# Nanobody mutations against a Curtobacterium mRNA interferase

The target is an mRNA interferase, an RNA-cleaving enzyme, from Curtobacterium sp. Leaf261. The nanobody's site combines a loop with a stretch running from a strand into a helix.

Target sequence: MVIRRGDVHWARLTQTDGLVKRRPVLVVQADRFNRSRIGSVLVVPLTSNTAAGEYPGNVFVPSSVSGLARDSVVTTPEVRSLQRHEVDERIAELPLSLVRDVDRGLRLVLGL

Starting nanobody: EVQLVESGGGLVQPGGSLRLSCAASGVTSNDNAMGWFRQAPGKGREFVATHISEDGKSRTNYADSVKGRFTISRDNAGNSVYLQMNSLRAEDTAVYYCLFYDLSLDPDGKRKSYWGQGTQVTVSS

The predicted pose of the binder on its target:
């Protein structure tokens, strides 16, 4: 399975209560690392709670470009490190304009 | 204001084909996504396919349930999108909605989706 920055995948995420939930995630790891032997992938989850789009740095993603049933928000502060085997099938490639919005949000929330 | 008009729906036998069309008016940018969702009676709206045009490049996405059977395309002017539906099945019966999303607008809440009124596709023996 090819993992590329800017793609949306299903992934298995461990919640704070220890339960594993299948959630959509955006790959934010640079492709140089995605093509390497590194066993981990940096991702940001998408939430269907569209009110989250009001937080600075979060990015609204309509269902039309995510391929998901509902509109969603990329929650840029929730950067996660997953093992490659926890990343499942690709859903869609986000438009470059939305990837650029996520880049701006990541810079904001990471202080870069 | 973007407006969308769908056409091409109808009644067809299983294994048959239909071609849906959607014409957009009021489009001001070549950076946009156009595509199709569908809704069967009593079910939620389901993604079918999108054609994304951005920075002179295009790409397409398909739901797994339609891959290999449906093909989305867009005319060179970029204001119309088409859905060629082959090998139709009873489970493809739905109202098909065209959508438009403008990628050129400011990210701080000015982007929005536009929807057509829908066109009925019925696959019945």
């Amino acid at each position: 399975m090819v993992i590329r920055r800017g793609d949306v995948h299903w992934a298995r995420l461990t919640q704070t209560d220890g339960l594993v939930k299948r959630r959509p995630v955006l790959v934010v790891q640079a492709d140089r690392f995605n093509r390497s032997r590194i066993g981990s992938v940096l991702v940001v989850p998408l939430t269907s709670n569209t009110a989250a789009g009001e937080y600075p740095g979060n990015v609204f993603v309509p269902s039309s470009v995510s391929g998901l049933a509902r509109d969603s928000v990329v929650t840029t502060p929730e950067v996660r490190s997953l093992q490659r085997h926890e990343v499942d099938e690709r859903i869609a490639e986000l438009p470059l304009s939305l990837v650029r919005d996520v880049d701006r949000g990541l810079r904001l929330v990471l202080g870069l | 204001e973007v407006q969308l008009v769908e056409s091409g729906g109808g009644l067809v036998q299983p294994g048959g084909s239909l071609r849906l069309s959607c014409a957009a008016s009021g489009v001001t940018s070549n950076d946009n996504a156009m595509g199709w969702f569908r809704q069967a009676p009593g079910k939620g709206r389901e993604f079918v396919a999108t054609h994304i045009s951005e920075d002179g490049k295009s790409r397409t996405n398909y739901a797994d349930s339609v891959k290999g059977r449906f093909t989305i395309s867009r005319d060179n002017a970029g204001n119309s999108v088409y859905l060629q539906m082959n090998s139709l099945r009873a489970e493809d019966t739905a109202v098909y909605y065209c959508l438009f999303y403008d990628l050129s607008l400011d990210p701080d809440g000015k982007r929005k989706s536009y929807w057509g009124q829908g066109t009925q596709v019925t696959v019945s023996s």

The target's loop includes Pro62 to Ala69, and the second stretch spans Glu89 to Arg104. Numbering is sequential along each chain, without an antibody scheme. All structures and binding outcomes here come from a prediction model rather than from measurement.

Each mutant changes one nanobody residue in the running best, initially the starting design, and is compared with it.

## Arginine 111 to lysine

Problem: What happens when arginine 111 in CDR3 becomes lysine?

Solution: Predicted affinity is lower. Arg111 forms a salt bridge with target Asp101, whereas the mutant cannot be placed confidently. Lysine keeps the charge, so arginine's reach or broad guanidinium group may matter.

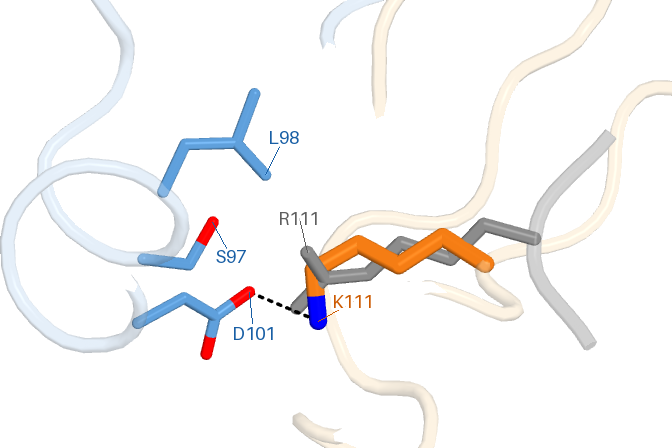
Arginine 111 (gray) to lysine (orange), with target Ser97, Leu98 and Asp101 (blue). These views use one predicted model apiece and draw its polar contacts as dashes; the discussion ignores those that don't recur across predictions.

## Glutamate 54 to arginine

Problem: How does changing glutamate 54 in CDR2 to arginine affect the design?

Solution: The mutant is predicted to bind far worse and has no reliable pose. Glu54 rests against target Pro95 and Leu96 and hydrogen-bonds to Ser97 and the backbone of Leu96 and Ser97. Backbone NH groups at a helix's start typically favor acceptors, a role arginine's side chain cannot fill.

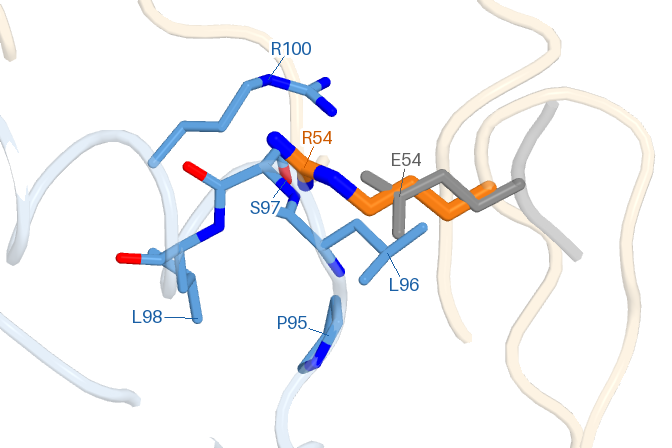
Glutamate 54 to arginine, overlaid on the earlier pose, with target Pro95 to Leu98 and Arg100.

## Serine 113 to isoleucine

Problem: What follows from mutating serine 113 in CDR3 to isoleucine?

Solution: Predicted affinity is about the same, so serine stays. It only grazes target Pro62 and Ser64, and isoleucine makes no consistent contact. Elsewhere, nanobody Asn61 leaves target Ala92, and nanobody Arg111 approaches the similarly charged target Arg104.

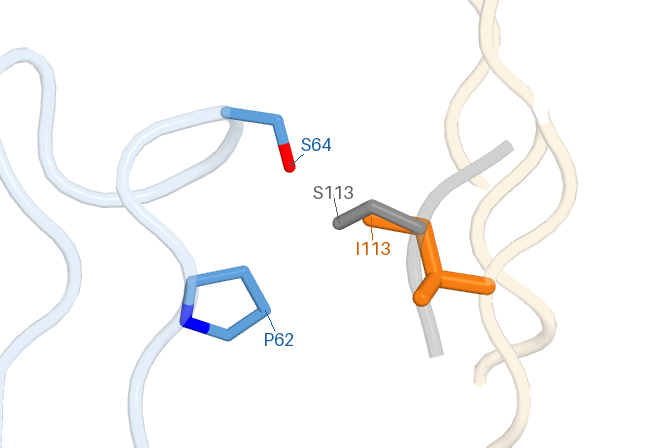
Serine 113 to isoleucine, with target Pro62 and Ser64.

## Tyrosine 101 to phenylalanine

Problem: How does phenylalanine fare in place of tyrosine 101 in CDR3?

Solution: It is inferior by the score. Tyr101 lies against target Pro62, while the mutant's placement is uncertain. Only a hydroxyl is removed, and the contacts do not explain its importance.

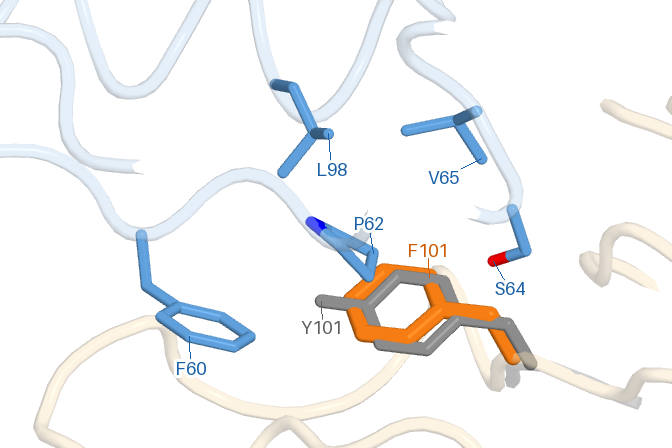
Tyrosine 101 to phenylalanine, with target Phe60, Pro62, Ser64, Val65 and Leu98.

## Glutamate 54 to leucine

Problem: What does changing glutamate 54 in CDR2 to leucine do?

Solution: Predicted affinity is far lower, and no dependable pose emerges. Leucine's side chain cannot reproduce glutamate's hydrogen bonds to target Leu96 and Ser97, which probably anchor this loop.

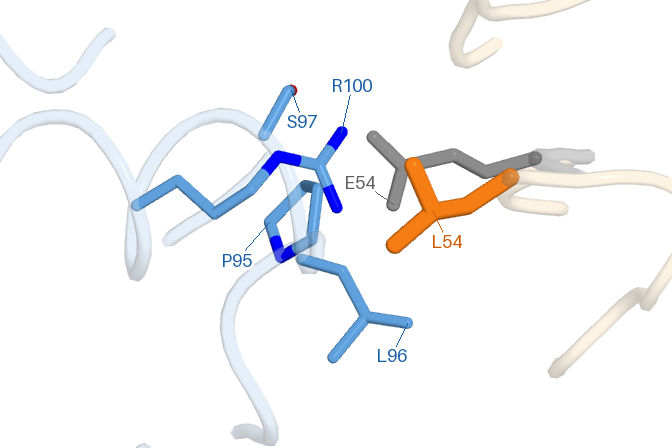
Glutamate 54 to leucine, overlaid on the earlier pose, with target Pro95, Leu96, Ser97 and Arg100.

## Aspartate 55 to glutamate

Problem: What happens when aspartate 55 in CDR2 becomes glutamate?

Solution: This mutant is predicted to bind far better and becomes the running best. Both acids form a salt bridge with target Arg100. The extra methylene may allow a more relaxed pairing, though the unchanged contacts do not explain so large a gain.

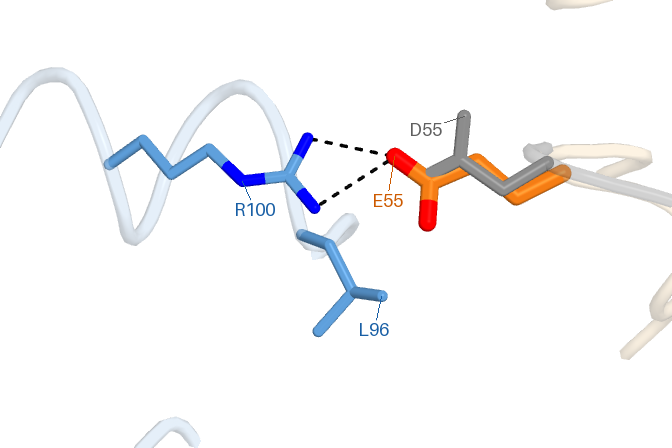
Aspartate 55 to glutamate, with target Leu96 and Arg100.

## Tyrosine 101 to methionine

Problem: How does mutating tyrosine 101 in CDR3 to methionine affect the design?

Solution: Predicted affinity is lower. Tyrosine now touches target Pro62 and Val65, but methionine keeps only Pro62. Nanobody Arg59 also loses its hydrogen bond to the backbone of target Leu94. A flexible chain may cover the loop less well than tyrosine does.

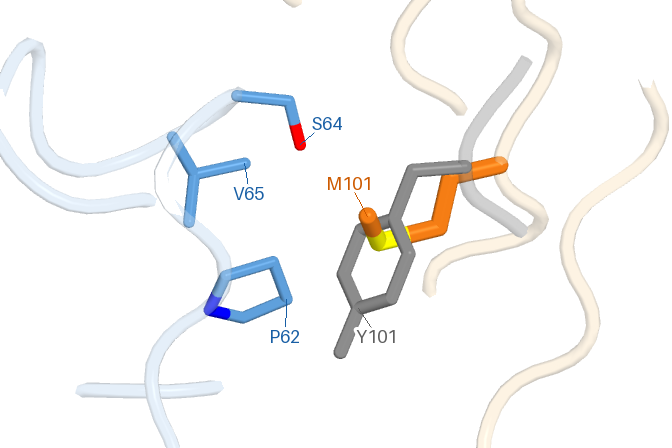
Tyrosine 101 to methionine, with target Pro62, Ser64 and Val65.

## Glutamate 54 to aspartate

Problem: How does aspartate fare in place of glutamate 54 in CDR2?

Solution: The mutant is inferior by the score. Aspartate keeps the hydrogen bonds but no longer packs against target Leu96. New contacts, from nanobody Glu55 to target Leu96 and from nanobody Lys57 to target Glu93, do not compensate. The carboxylate seems to preserve the pose, with glutamate's length fitting better.

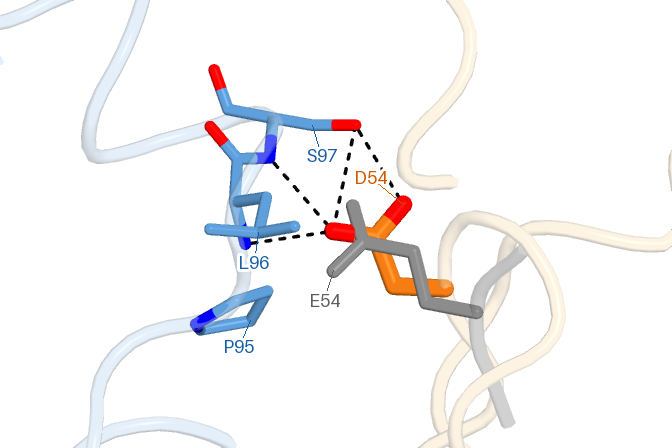
Glutamate 54 to aspartate, with target Pro95, Leu96 and Ser97.

## Leucine 105 to lysine

Problem: What follows from changing leucine 105 in CDR3 to lysine?

Solution: Predicted affinity is higher, and the mutation joins Glu55 in the running best. Leucine has no stable contact, whereas lysine forms a salt bridge with target Asp101. That attraction apparently outweighs any repulsion from nearby target Arg104.

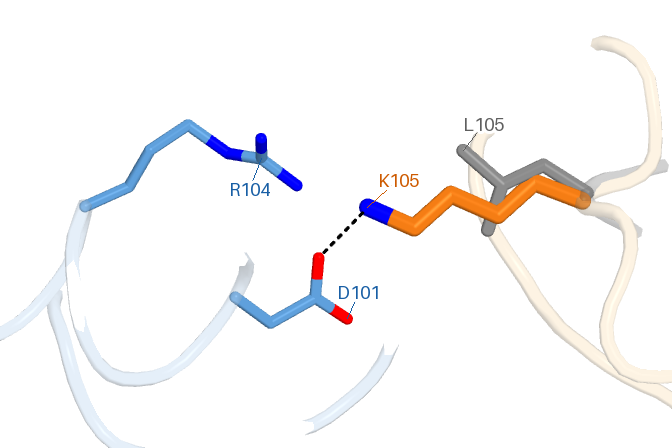
Leucine 105 to lysine, with target Asp101 and Arg104.

## Tyrosine 101 to alanine

Problem: What does mutating tyrosine 101 in CDR3 to alanine do?

Solution: The mutant is predicted to bind worse. Alanine touches target Pro62 but loses Val65. In the framework, Phe37 gains contacts with target Gly67 and Leu68, while Lys67 nears the positive target Arg90. Since phenylalanine and methionine also fall short, both ring and hydroxyl may contribute.

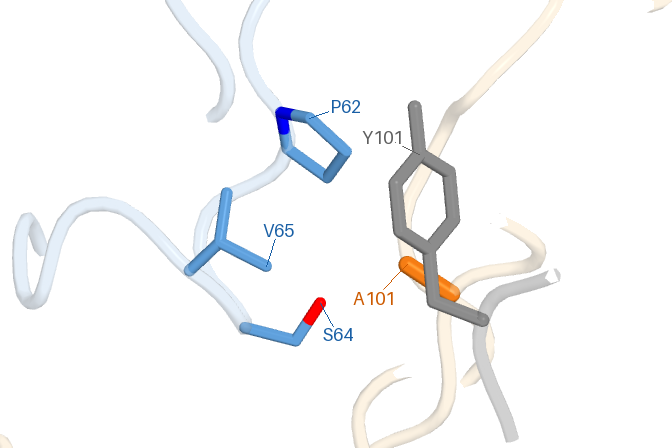
Tyrosine 101 to alanine, with target Pro62, Ser64 and Val65.

## Isoleucine 52 to histidine

Problem: What happens when isoleucine 52 in CDR2 becomes histidine?

Solution: Predicted affinity is lower. Both residues sit against target Pro95, and nanobody Glu54 adds packing with target Ser97, so no lost contact explains the drop. Proline's nonpolar ring may prefer an aliphatic partner to a polar imidazole.

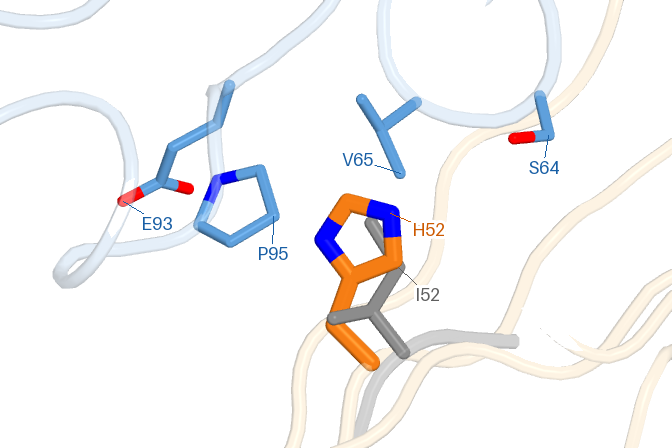
Isoleucine 52 to histidine, with target Ser64, Val65, Glu93 and Pro95.

## Leucine 99 to phenylalanine

Problem: How does phenylalanine fare in place of leucine 99 in CDR3?

Solution: The two are roughly level by the score, so leucine stays. Each touches target Ser64, suggesting room for a larger hydrophobic group but little reward for it.

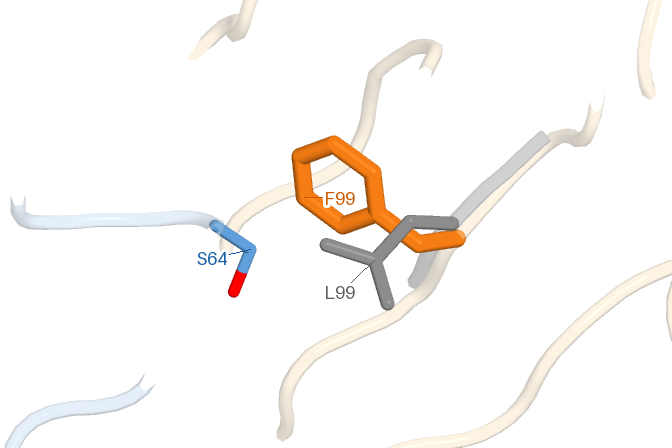
Leucine 99 to phenylalanine, with target Ser64.

## Glutamate 54 to isoleucine

Problem: How does changing glutamate 54 in CDR2 to isoleucine affect the design?

Solution: The mutant is far inferior by the score, and its position on the target is unresolved. Like leucine and arginine, isoleucine lacks a side-chain acceptor for target Leu96 and Ser97, the likely reason all three lose the pose.

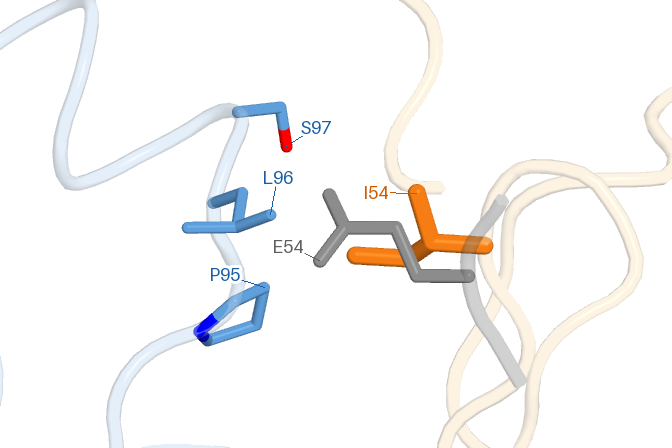
Glutamate 54 to isoleucine, with target Pro95, Leu96 and Ser97.

## Arginine 59 to threonine

Problem: What follows from mutating arginine 59 in CDR2 to threonine?

Solution: Predicted affinity is essentially unchanged, and arginine is retained. Threonine still packs against target Glu93 but gives up the salt bridge to it and the hydrogen bond to Leu94's backbone. Those polar contacts seem to add little overall.

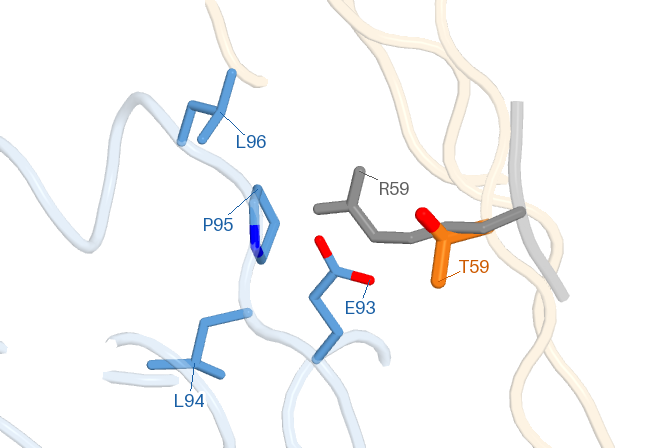
Arginine 59 to threonine, with target Glu93 to Leu96.

## Alanine 33 to valine

Problem: What does changing alanine 33 in CDR1 to valine do?

Solution: The mutant is predicted to bind better and becomes the running best, keeping Glu55 and Lys105. Alanine only brushes target Val65, while valine packs against it, plausibly filling a small hydrophobic gap. Nanobody Asn61 also gains contact with target Glu93.

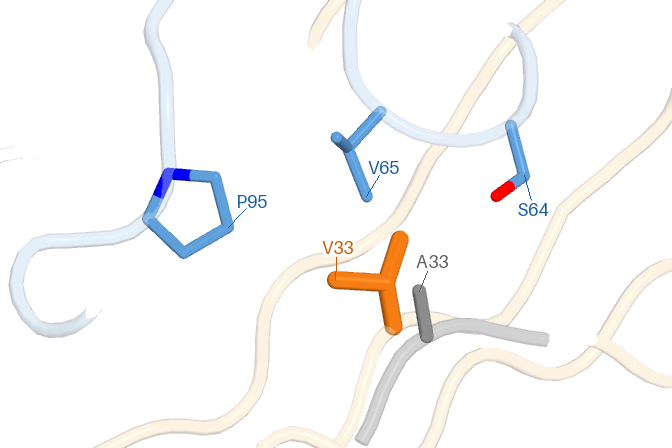
Alanine 33 to valine, with target Ser64, Val65 and Pro95.

## Arginine 59 to tyrosine

Problem: What happens when arginine 59 in CDR2 becomes tyrosine?

Solution: Predicted affinity is lower. Tyrosine keeps the packing with target Glu93 and adds packing and a backbone hydrogen bond with Leu94, but loses the salt bridge. Threonine loses that bridge without penalty, so the bulky, rigid ring is a likelier cause.

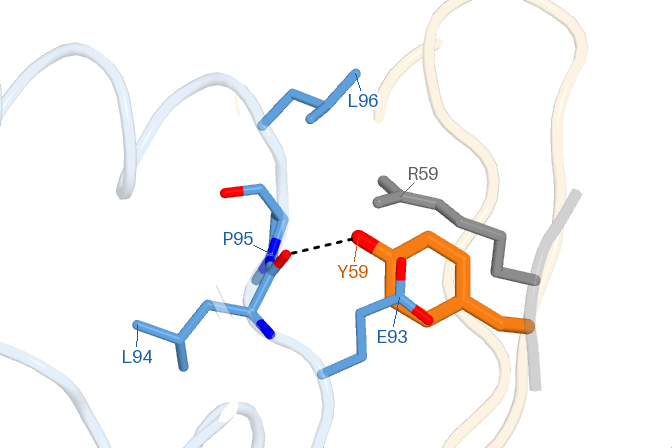
Arginine 59 to tyrosine, with target Glu93 to Leu96.

## Leucine 103 to tyrosine

Problem: How does tyrosine fare in place of leucine 103 in CDR3?

Solution: This mutant is predicted to bind far worse. Leucine rests on target Pro95, whereas tyrosine yields no trustworthy pose. The larger ring may not fit beside the proline.

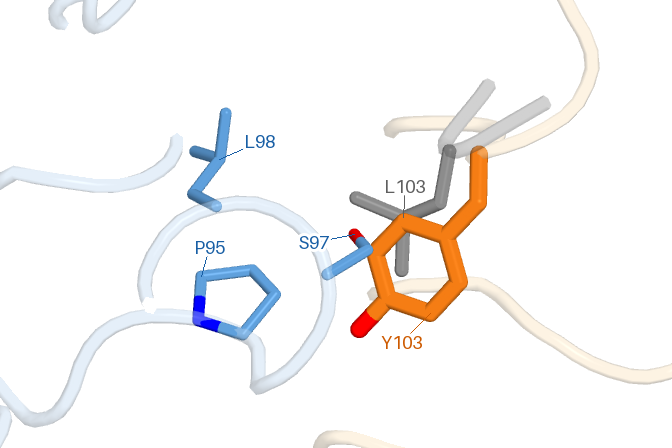
Leucine 103 to tyrosine, with target Pro95, Ser97 and Leu98.

## The final design

The overall best carries three mutations: alanine 33 to valine, aspartate 55 to glutamate and leucine 105 to lysine. Its interface is modelled confidently, and its predicted affinity is far higher than the starting design's.

Final nanobody: EVQLVESGGGLVQPGGSLRLSCAASGVTSNDNVMGWFRQAPGKGREFVATHISEEGKSRTNYADSVKGRFTISRDNAGNSVYLQMNSLRAEDTAVYYCLFYDLSKDPDGKRKSYWGQGTQVTVSS

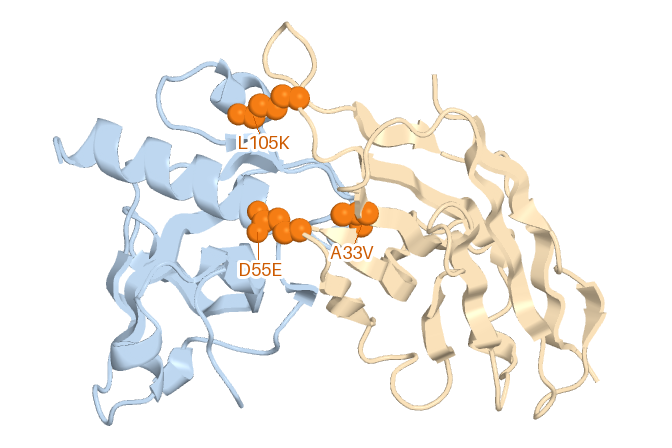
The final complex, with the target pale blue, the nanobody pale orange and the mutated side chains as orange spheres.

## What this target wants

At the target's helix, the predictions favor nanobody Glu54 hydrogen-bonding to Leu96 and Ser97, Glu55 pairing with Arg100, and Lys105 and Arg111 pairing with Asp101. Side-chain shape appears to matter alongside charge, since glutamate outperforms aspartate at both acidic positions and lysine falls short at 111.

For packing, they favor aliphatic Ile52 and Leu103 against target Pro95, Val33 against target Val65, and Tyr101 across target Pro62 and Val65. Framework Phe37 and Phe47 also touch the target's loop but are untested. Nanobody positions 59, 99 and 113 tolerate threonine, phenylalanine and isoleucine, respectively, without gain.

Above all, the predictions argue against removing the carboxylate at nanobody position 54 or placing tyrosine at 103. They also disfavor histidine at 52, tyrosine at 59 and every tested replacement for Tyr101.